The target was an SCP domain-containing protein from Panagrolaimus.

Target sequence: MNSNEIENYRREQLDAINYYRQLHGVPSLLLDNKITRDAQAWADHLARIGQLVHSNTNYGENLASGYPLSHVNPATLWYSGVSRINFSNVERSTDCLHFTQIVWKSSKKIGIGISRSSNTGKYYIVANFDPAGNMRGSFAENVPSPLNTNF

Starting minibinder: MSLPPGFSLGVSSRSPDYSEPTIELFFDDDGRLRVRSDGAQIVLDFFDPDGNLWRVTYDRSADPPTFTLERLR

Here is the predicted structure of the unmutated complex.
Amino acid sequence: MNSNEIENYRREQLDAINYYRQLHGVPSLLLDNKITRDAQAWADHLARIGQLVHSNTNYGENLASGYPLSHVNPATLWYSGVSRINFSNVERSTDCLHFTQIVWKSSKKIGIGISRSSNTGKYYIVANFDPAGNMRGSFAENVPSPLNTNF
Amino acid sequence: MSLPPGFSLGVSSRSPDYSEPTIELFFDDDGRLRVRSDGAQIVLDFFDPDGNLWRVTYDRSADPPTFTLERLR
Repeated sequence: MNSNEIENYRREQLDAINYYRQLHGVPSLLLDNKITRDAQAWADHLARIGQLVHSNTNYGENLASGYPLSHVNPATLWYSGVSRINFSNVERSTDCLHFTQIVWKSSKKIGIGISRSSNTGKYYIVANFDPAGNMRGSFAENVPSPLNTNF
Repeated sequence: MSLPPGFSLGVSSRSPDYSEPTIELFFDDDGRLRVRSDGAQIVLDFFDPDGNLWRVTYDRSADPPTFTLERLR
């Protein structure tokens, strides 16, 4: 991917994540250049080793990988866990931390990296969130239910 | 419609306090579906032809590793 394609990809994923955040009534994230450099460096590392592995940063970190790129939709993949959440007790019921991170109310900034492995042809996508989501004891205040629920 | 050769999909999340295991789904060269994970368990749900929902749990924290099968409905 050339640099213009990567920047377009970052904007598309940011917009998709912010759409999902709007469904939950939480403020939009801002794409941050330093966090993006960190996310991109980790995506490059994952592509080099050909494995899906978390970094040791203090960011909240969502990972996606796959091939072909057209069938990898990270924002939608991460959001797909919403149906499994008991919003009356999110922390004890969640088995989908990639969902709770993308709607985490107090996260303010995001960085997004994407890299393709020359060895396997797979794409690796890293999204870093600051402040980190999924912090113990804070799920109820940071993971609201969707605004448009039927009663 | 069939998935393209070399299809794969992986996902995970981590924070300072919690980590999901990684999980990847992919087809090998023979078209067989494979799952890779770094977790102690791999949990798969599937529908059978009658529409029953089943859960298979592979647990490699045990020695030997165990498989369990549960009908969810």

None of these binders was made or assayed, and every structure and binding effect is a computed prediction.

The first variant, with Ser8Arg and Glu20Asp in the binder, ranked lower than the starting design, which remained the template for further substitutions. Glu20 had rested against target Cys96, Leu97 and His98, hydrogen bonding to the Leu97–His98 backbone and the histidine ring. Aspartate, a methylene shorter, kept only the packing against Leu97, probably for lack of reach. Arg8 gave up serine's side-chain hydrogen bond to the backbone of target Tyr67 and brought a positive charge near target Lys122. Either change could have been costly.

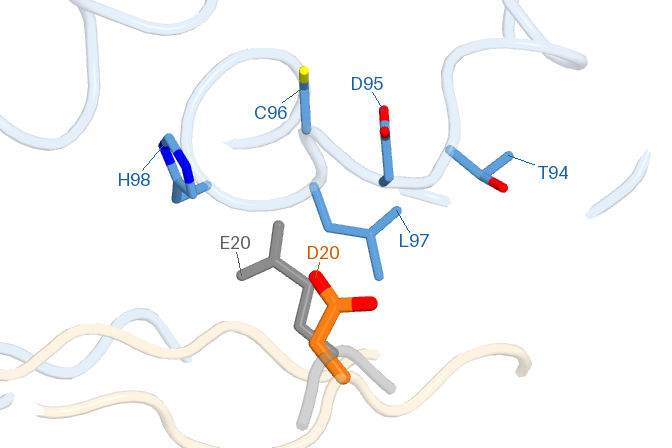
Glu20Asp beside target Cys96, Leu97 and His98, with the old side chain in gray, the new one in orange and target residues in blue. The close-ups each come from a single predicted structure, whose polar contacts are dashed; only those that persist from model to model count as bonds in the text.

Pairing Ser8Arg with Val11Pro made the predicted affinity fall steeply, and the binder could no longer be placed reliably. Val11 had contacted target Leu77 and His98 from the binder's first strand, which paired with the target backbone between Glu61 and Tyr67. Proline lacks an amide hydrogen and restricts the backbone, so it may have distorted that strand.

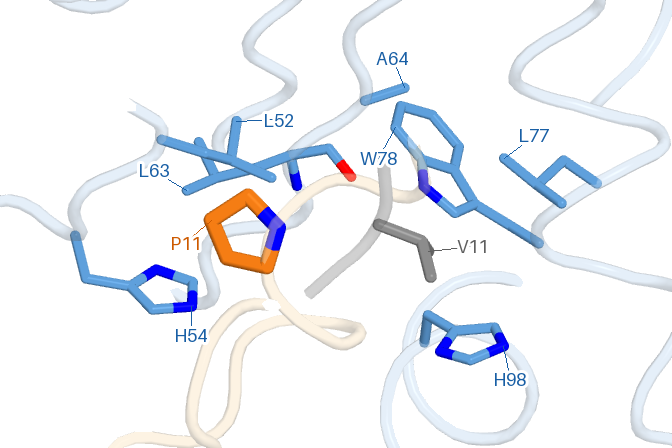
Val11Pro near target Leu77 and His98, with the variant laid onto the template's pose.

Ser15Asn with Arg36Lys underperformed in silico. Asn15 kept serine's contacts with target Asn134 and added a hydrogen bond to the neighbouring Gly133 backbone, while Lys36 avoided arginine's close approach to the like charge of target Lys122. Losses elsewhere perhaps outweighed these apparent gains: binder Pro16 and Asp17 parted from target Met135, and Ser8 lost its side-chain bond to target Tyr67.

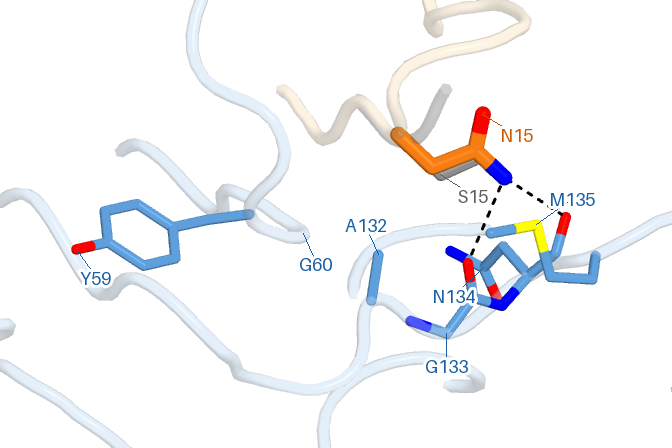
Ser15Asn beside target Gly133, Asn134 and Met135.

The variant carrying Leu3Phe and Val43Thr ranked about level with the template and was not kept. Neither position, one in a loop and the other in the fifth strand, made lasting contact with the target before or after substitution.

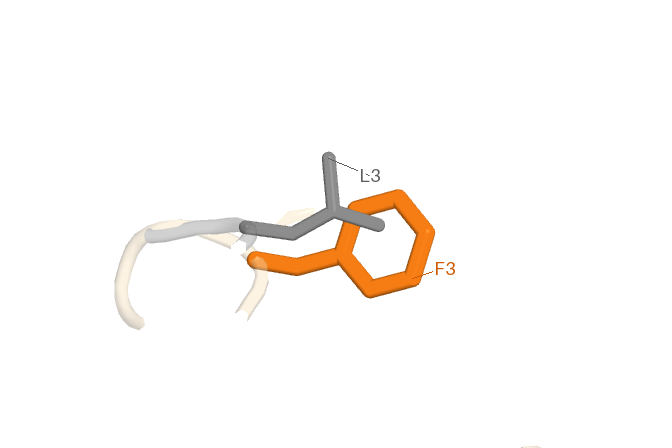
Leu3Phe, with no target residue near enough to be drawn.

Leu9Val and Asp29Glu left the predicted affinity essentially unchanged, and the template stood. In the first strand, the smaller valine retained target Leu77 but no longer reached Val72, while binder Gly10 gained a further backbone hydrogen bond to target Ser65. Loop residue 29 stayed out of the interface. A shorter hydrophobic side chain therefore seemed adequate at position 9.

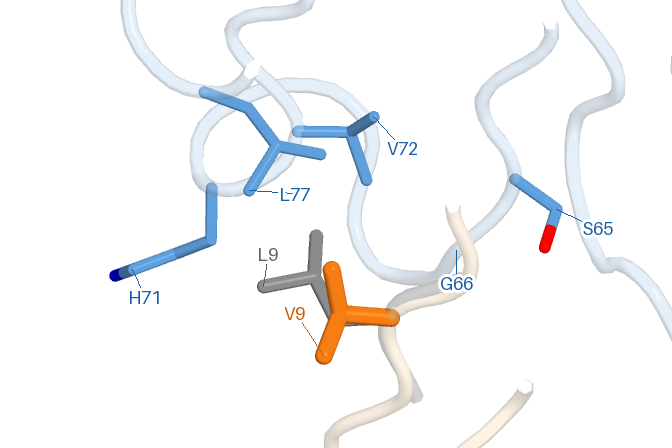
Leu9Val near target Val72 and Leu77.

Gly10Val combined with Glu20Asp scored far below the template and gave no dependable model of the complex. Gly10 had paired backbone to backbone with target Ser65, where a branched side chain might have been awkward. The shortened acid at position 20 may have added to the cost.

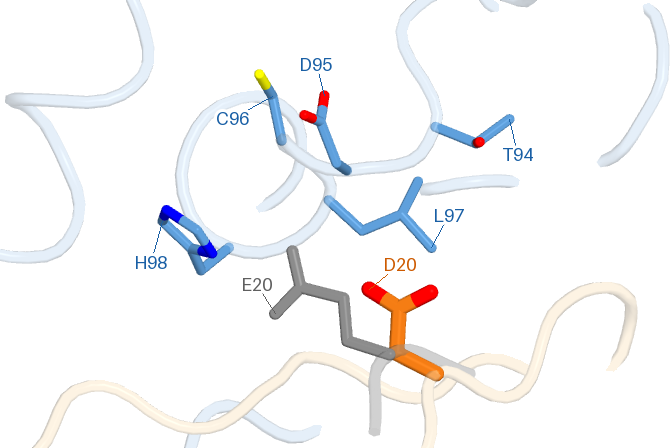
Glu20Asp alongside target residues Thr94 to His98.

With Val11Pro and Arg14Ala, the design ranked much lower, and its position on the target became uncertain. Arg14 had lain against target His54 and Asn56 and hydrogen bonded to the backbone of Ser55 and Thr57, which alanine's methyl group could not do. Proline again offered a possible explanation of its own.

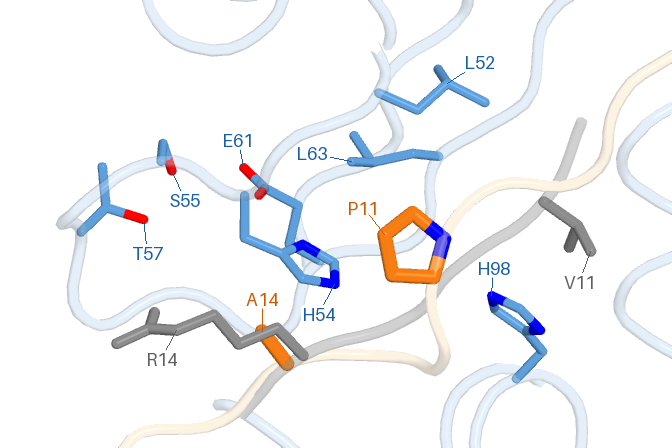
Arg14Ala and Val11Pro with target His54, Ser55, Thr57 and His98.

Arg14Tyr with Asp17Tyr underperformed severely in silico. In the template, loop residue Asp17 had contacted target Met135 and Arg136 and hydrogen bonded to the latter's backbone. Bulky rings may have been poor substitutes for charged groups that bonded to the target's main chain, but no trustworthy arrangement emerged to show this.

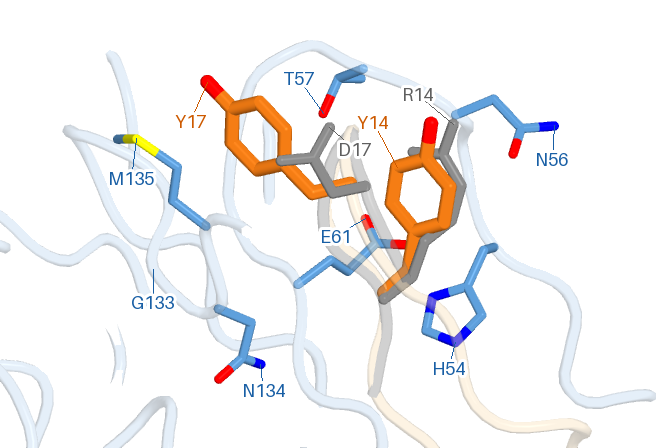
Arg14Tyr and Asp17Tyr near target His54, Thr57, Asn134 and Met135.

Predicted affinity rose sharply with Ser12Phe and Tyr18Arg, and this variant became the template. Phe12 kept its backbone pairing in the first strand and traded a hydrogen bond to target His54 for broader packing across Val53, His54 and Leu63. In the second strand, Arg18 stayed against target Leu97 and Arg136, despite the latter's like charge, but lost tyrosine's hydrogen bond to Glu91 and its contact with Phe139.

Arginine's own contacts thus did not explain the gain, which may have come from a wider interface. Binder Asp17 formed a salt bridge with target Arg136, and in the fifth strand Val43 met target Arg84 while the Asp45 backbone hydrogen bonded to target Ser80.

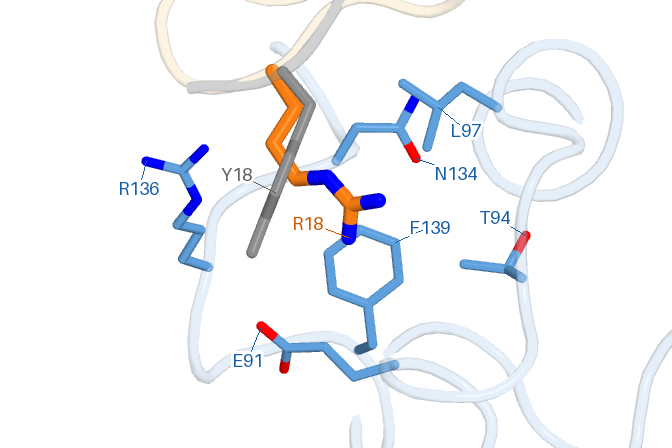
Tyr18Arg among target Glu91, Leu97, Arg136 and Phe139.

Pro16Ile and Asp45Glu together ranked far below the new template, leaving the binding mode unresolved. Pro16 had sat against target Asn58 and Ala132, and its rigidity may have shaped the binder's loop. Asp45 had touched target Ser80 and Arg84 and hydrogen bonded to Ser83, a fit that a longer acid might have overshot.

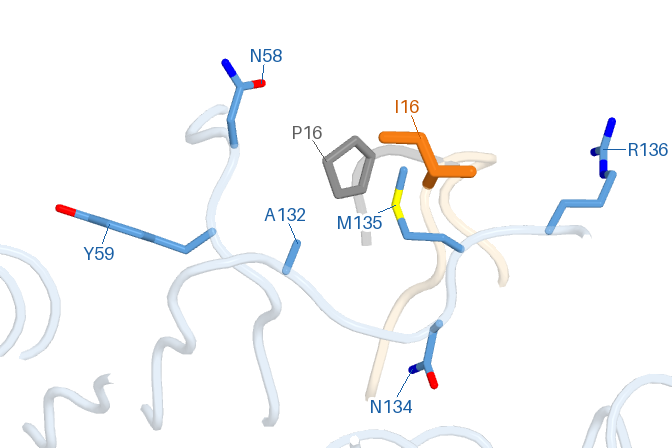
Pro16Ile near target Asn58 and Ala132.

A large fall in predicted affinity followed Gly10Val and Asp45Tyr, and no reliable complex was obtained. Both substitutions added bulk, one opposite target Ser65 and the other against the target helix bearing Ser80 and Arg84. Crowding at either site was plausible, as was a penalty for removing a negative charge near the arginine.

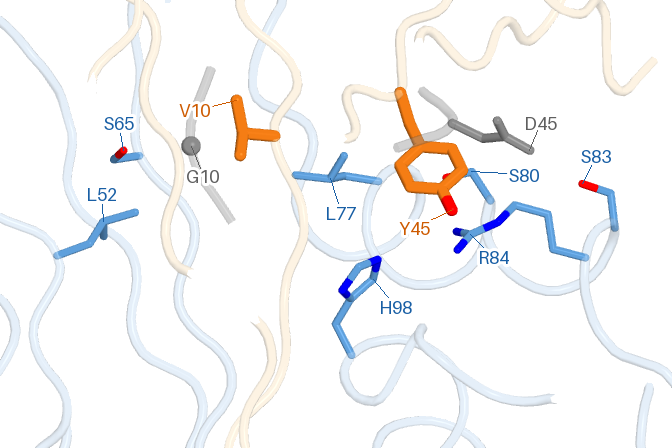
Asp45Tyr and Gly10Val near target Ser65, Ser80, Ser83 and Arg84, with the variant laid onto the template's pose.

The Gly6Trp and Gly10Leu variant scored far below the template and could not be positioned with confidence. Loop residue Gly6 had only grazed target Tyr67, whereas Gly10 lay within the paired strand. Added bulk or lost backbone freedom at either glycine could have been responsible.

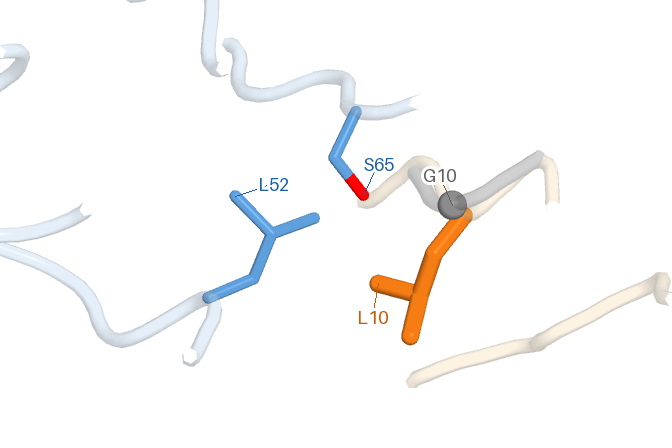
Gly10Leu beside target Leu52 and Ser65.

Val11Gln with Arg14Lys ranked much lower. Gln11 still met target Leu77 and His98, but put a polar amide in a site that probably preferred hydrocarbon. Lys14 retained the hydrogen bond to the backbone of target Thr57, while losing those that arginine's broader guanidinium group had made to His54 and Ser55. Binder Glu20 also lost its bond to the backbone of target His98. New salt bridges, from Glu24 to target Lys122 and from Asp45 to target Arg84, did not compensate.

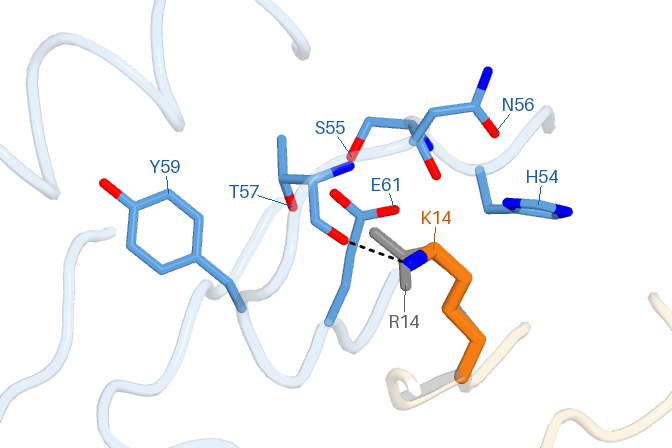
Arg14Lys with target His54, Ser55, Thr57 and Glu61.

Ser8Tyr and Val43Gln underperformed in silico by a wide margin. Tyr8 merely brushed target Ser65, having lost serine's backbone and side-chain hydrogen bonds to Tyr67, and binder Pro4 left target Pro68 and His71. Gln43 did not maintain valine's contact with target Arg84. The larger side chains appeared to loosen separate parts of the interface.

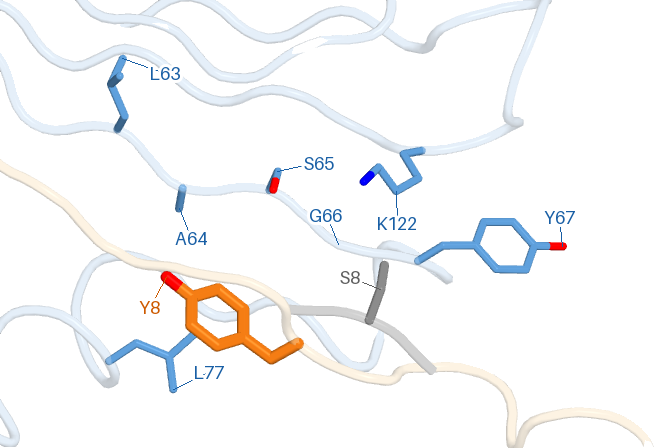
Ser8Tyr near target Ser65, Tyr67 and Lys122.

Repeated on the current template, Gly10Val with Glu20Asp again ranked far lower, though this time the contacts could be read. Val10 kept the pairing with target Ser65 and packed against Leu52, so the strand could accommodate it. However, binder Ser8 lost its side-chain bond to target Tyr67 and Phe12 lost target Val53, suggesting a cost to the neighbours. Asp20 still hydrogen bonded to the target's Leu97 backbone and His98 ring, but no longer packed against His98 or reached its backbone.

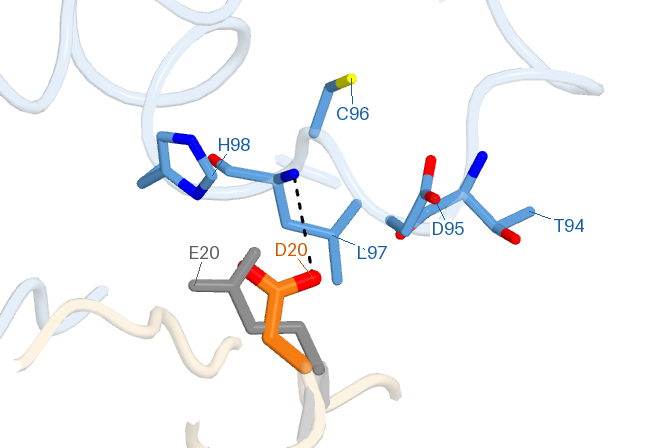
Glu20Asp next to target Leu97 and His98.

Phe12Ser with Val43Thr outperformed the template in silico and replaced it. The restored serine regained its hydrogen bond to target His54, as did the backbone of binder Ser13. Thr43, shaped like valine but more polar, stayed against target Arg84 and added a backbone hydrogen bond to it, while binder Asp45 formed a salt bridge with the same arginine.

Phenylalanine was thus dispensable, which pointed to Arg18 as the likelier source of the earlier gain, although it was never tested alone. Val43Thr had previously been part of a neutral variant, perhaps because position 43 did not then touch the target.

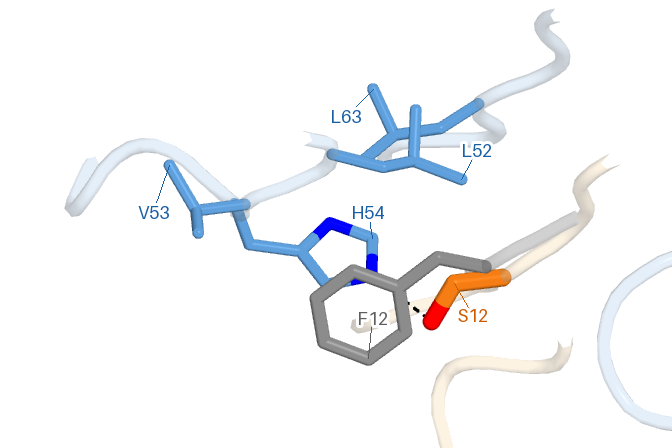
Phe12Ser beside target Val53, His54 and Leu63.

With Ser13His and Arg14Thr, predicted affinity fell heavily. His13 made wider contacts than serine, reaching target Gly60, Gln101 and Asn134, but lost the hydrogen bond to the Leu97 backbone. It may also have displaced binder Ser15, which lost its hold on target Asn134. Thr14 preserved the strand pairing with target Glu61 but lacked arginine's bond to Thr57, presumably being too short.

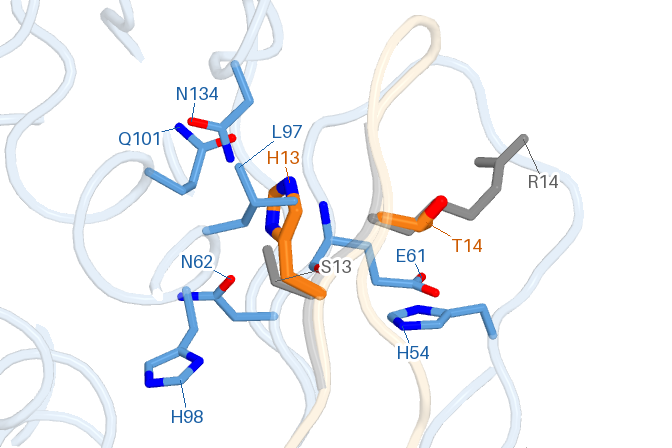
Ser13His and Arg14Thr among target His54, Glu61, Leu97 and Asn134.

The best design was therefore the template produced by Phe12Ser and Val43Thr. It differed from the start only by Tyr18Arg and Val43Thr, ranked far higher, and had a confidently predicted interface.

Final minibinder: MSLPPGFSLGVSSRSPDRSEPTIELFFDDDGRLRVRSDGAQITLDFFDPDGNLWRVTYDRSADPPTFTLERLR

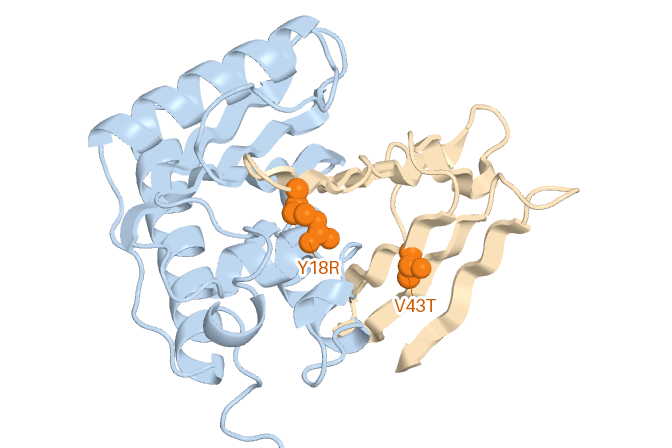
The final complex, with the target in pale blue, the binder in pale orange and the side chains from Tyr18Arg and Val43Thr as orange spheres.

The predictions favored a binder whose residues 8 to 14 formed a strand paired with target Glu61 to Tyr67. That strand did best with serines at 8, 12 and 13, glycine at 10, leucine or valine at 9, valine at 11 against target Leu77 and His98, and arginine at 14 reaching the backbone of target Thr57. Beyond it, the best design kept Ser15, Pro16 and Asp17 against the target's Ala132–Arg136 loop, and a glutamate at 20 long enough to engage target Leu97 and His98. The predicted gain came with arginine at 18 and threonine at 43 together, with Thr43 and Asp45 holding the target helix around Arg84.

The predictions disfavored variants with proline or glutamine at 11, larger side chains at 8, 10, 13 or 45, a shorter acid at 20, or any tested replacement for Arg14. Because the substitutions came in pairs, these cautions were firmest where they recurred with different partners.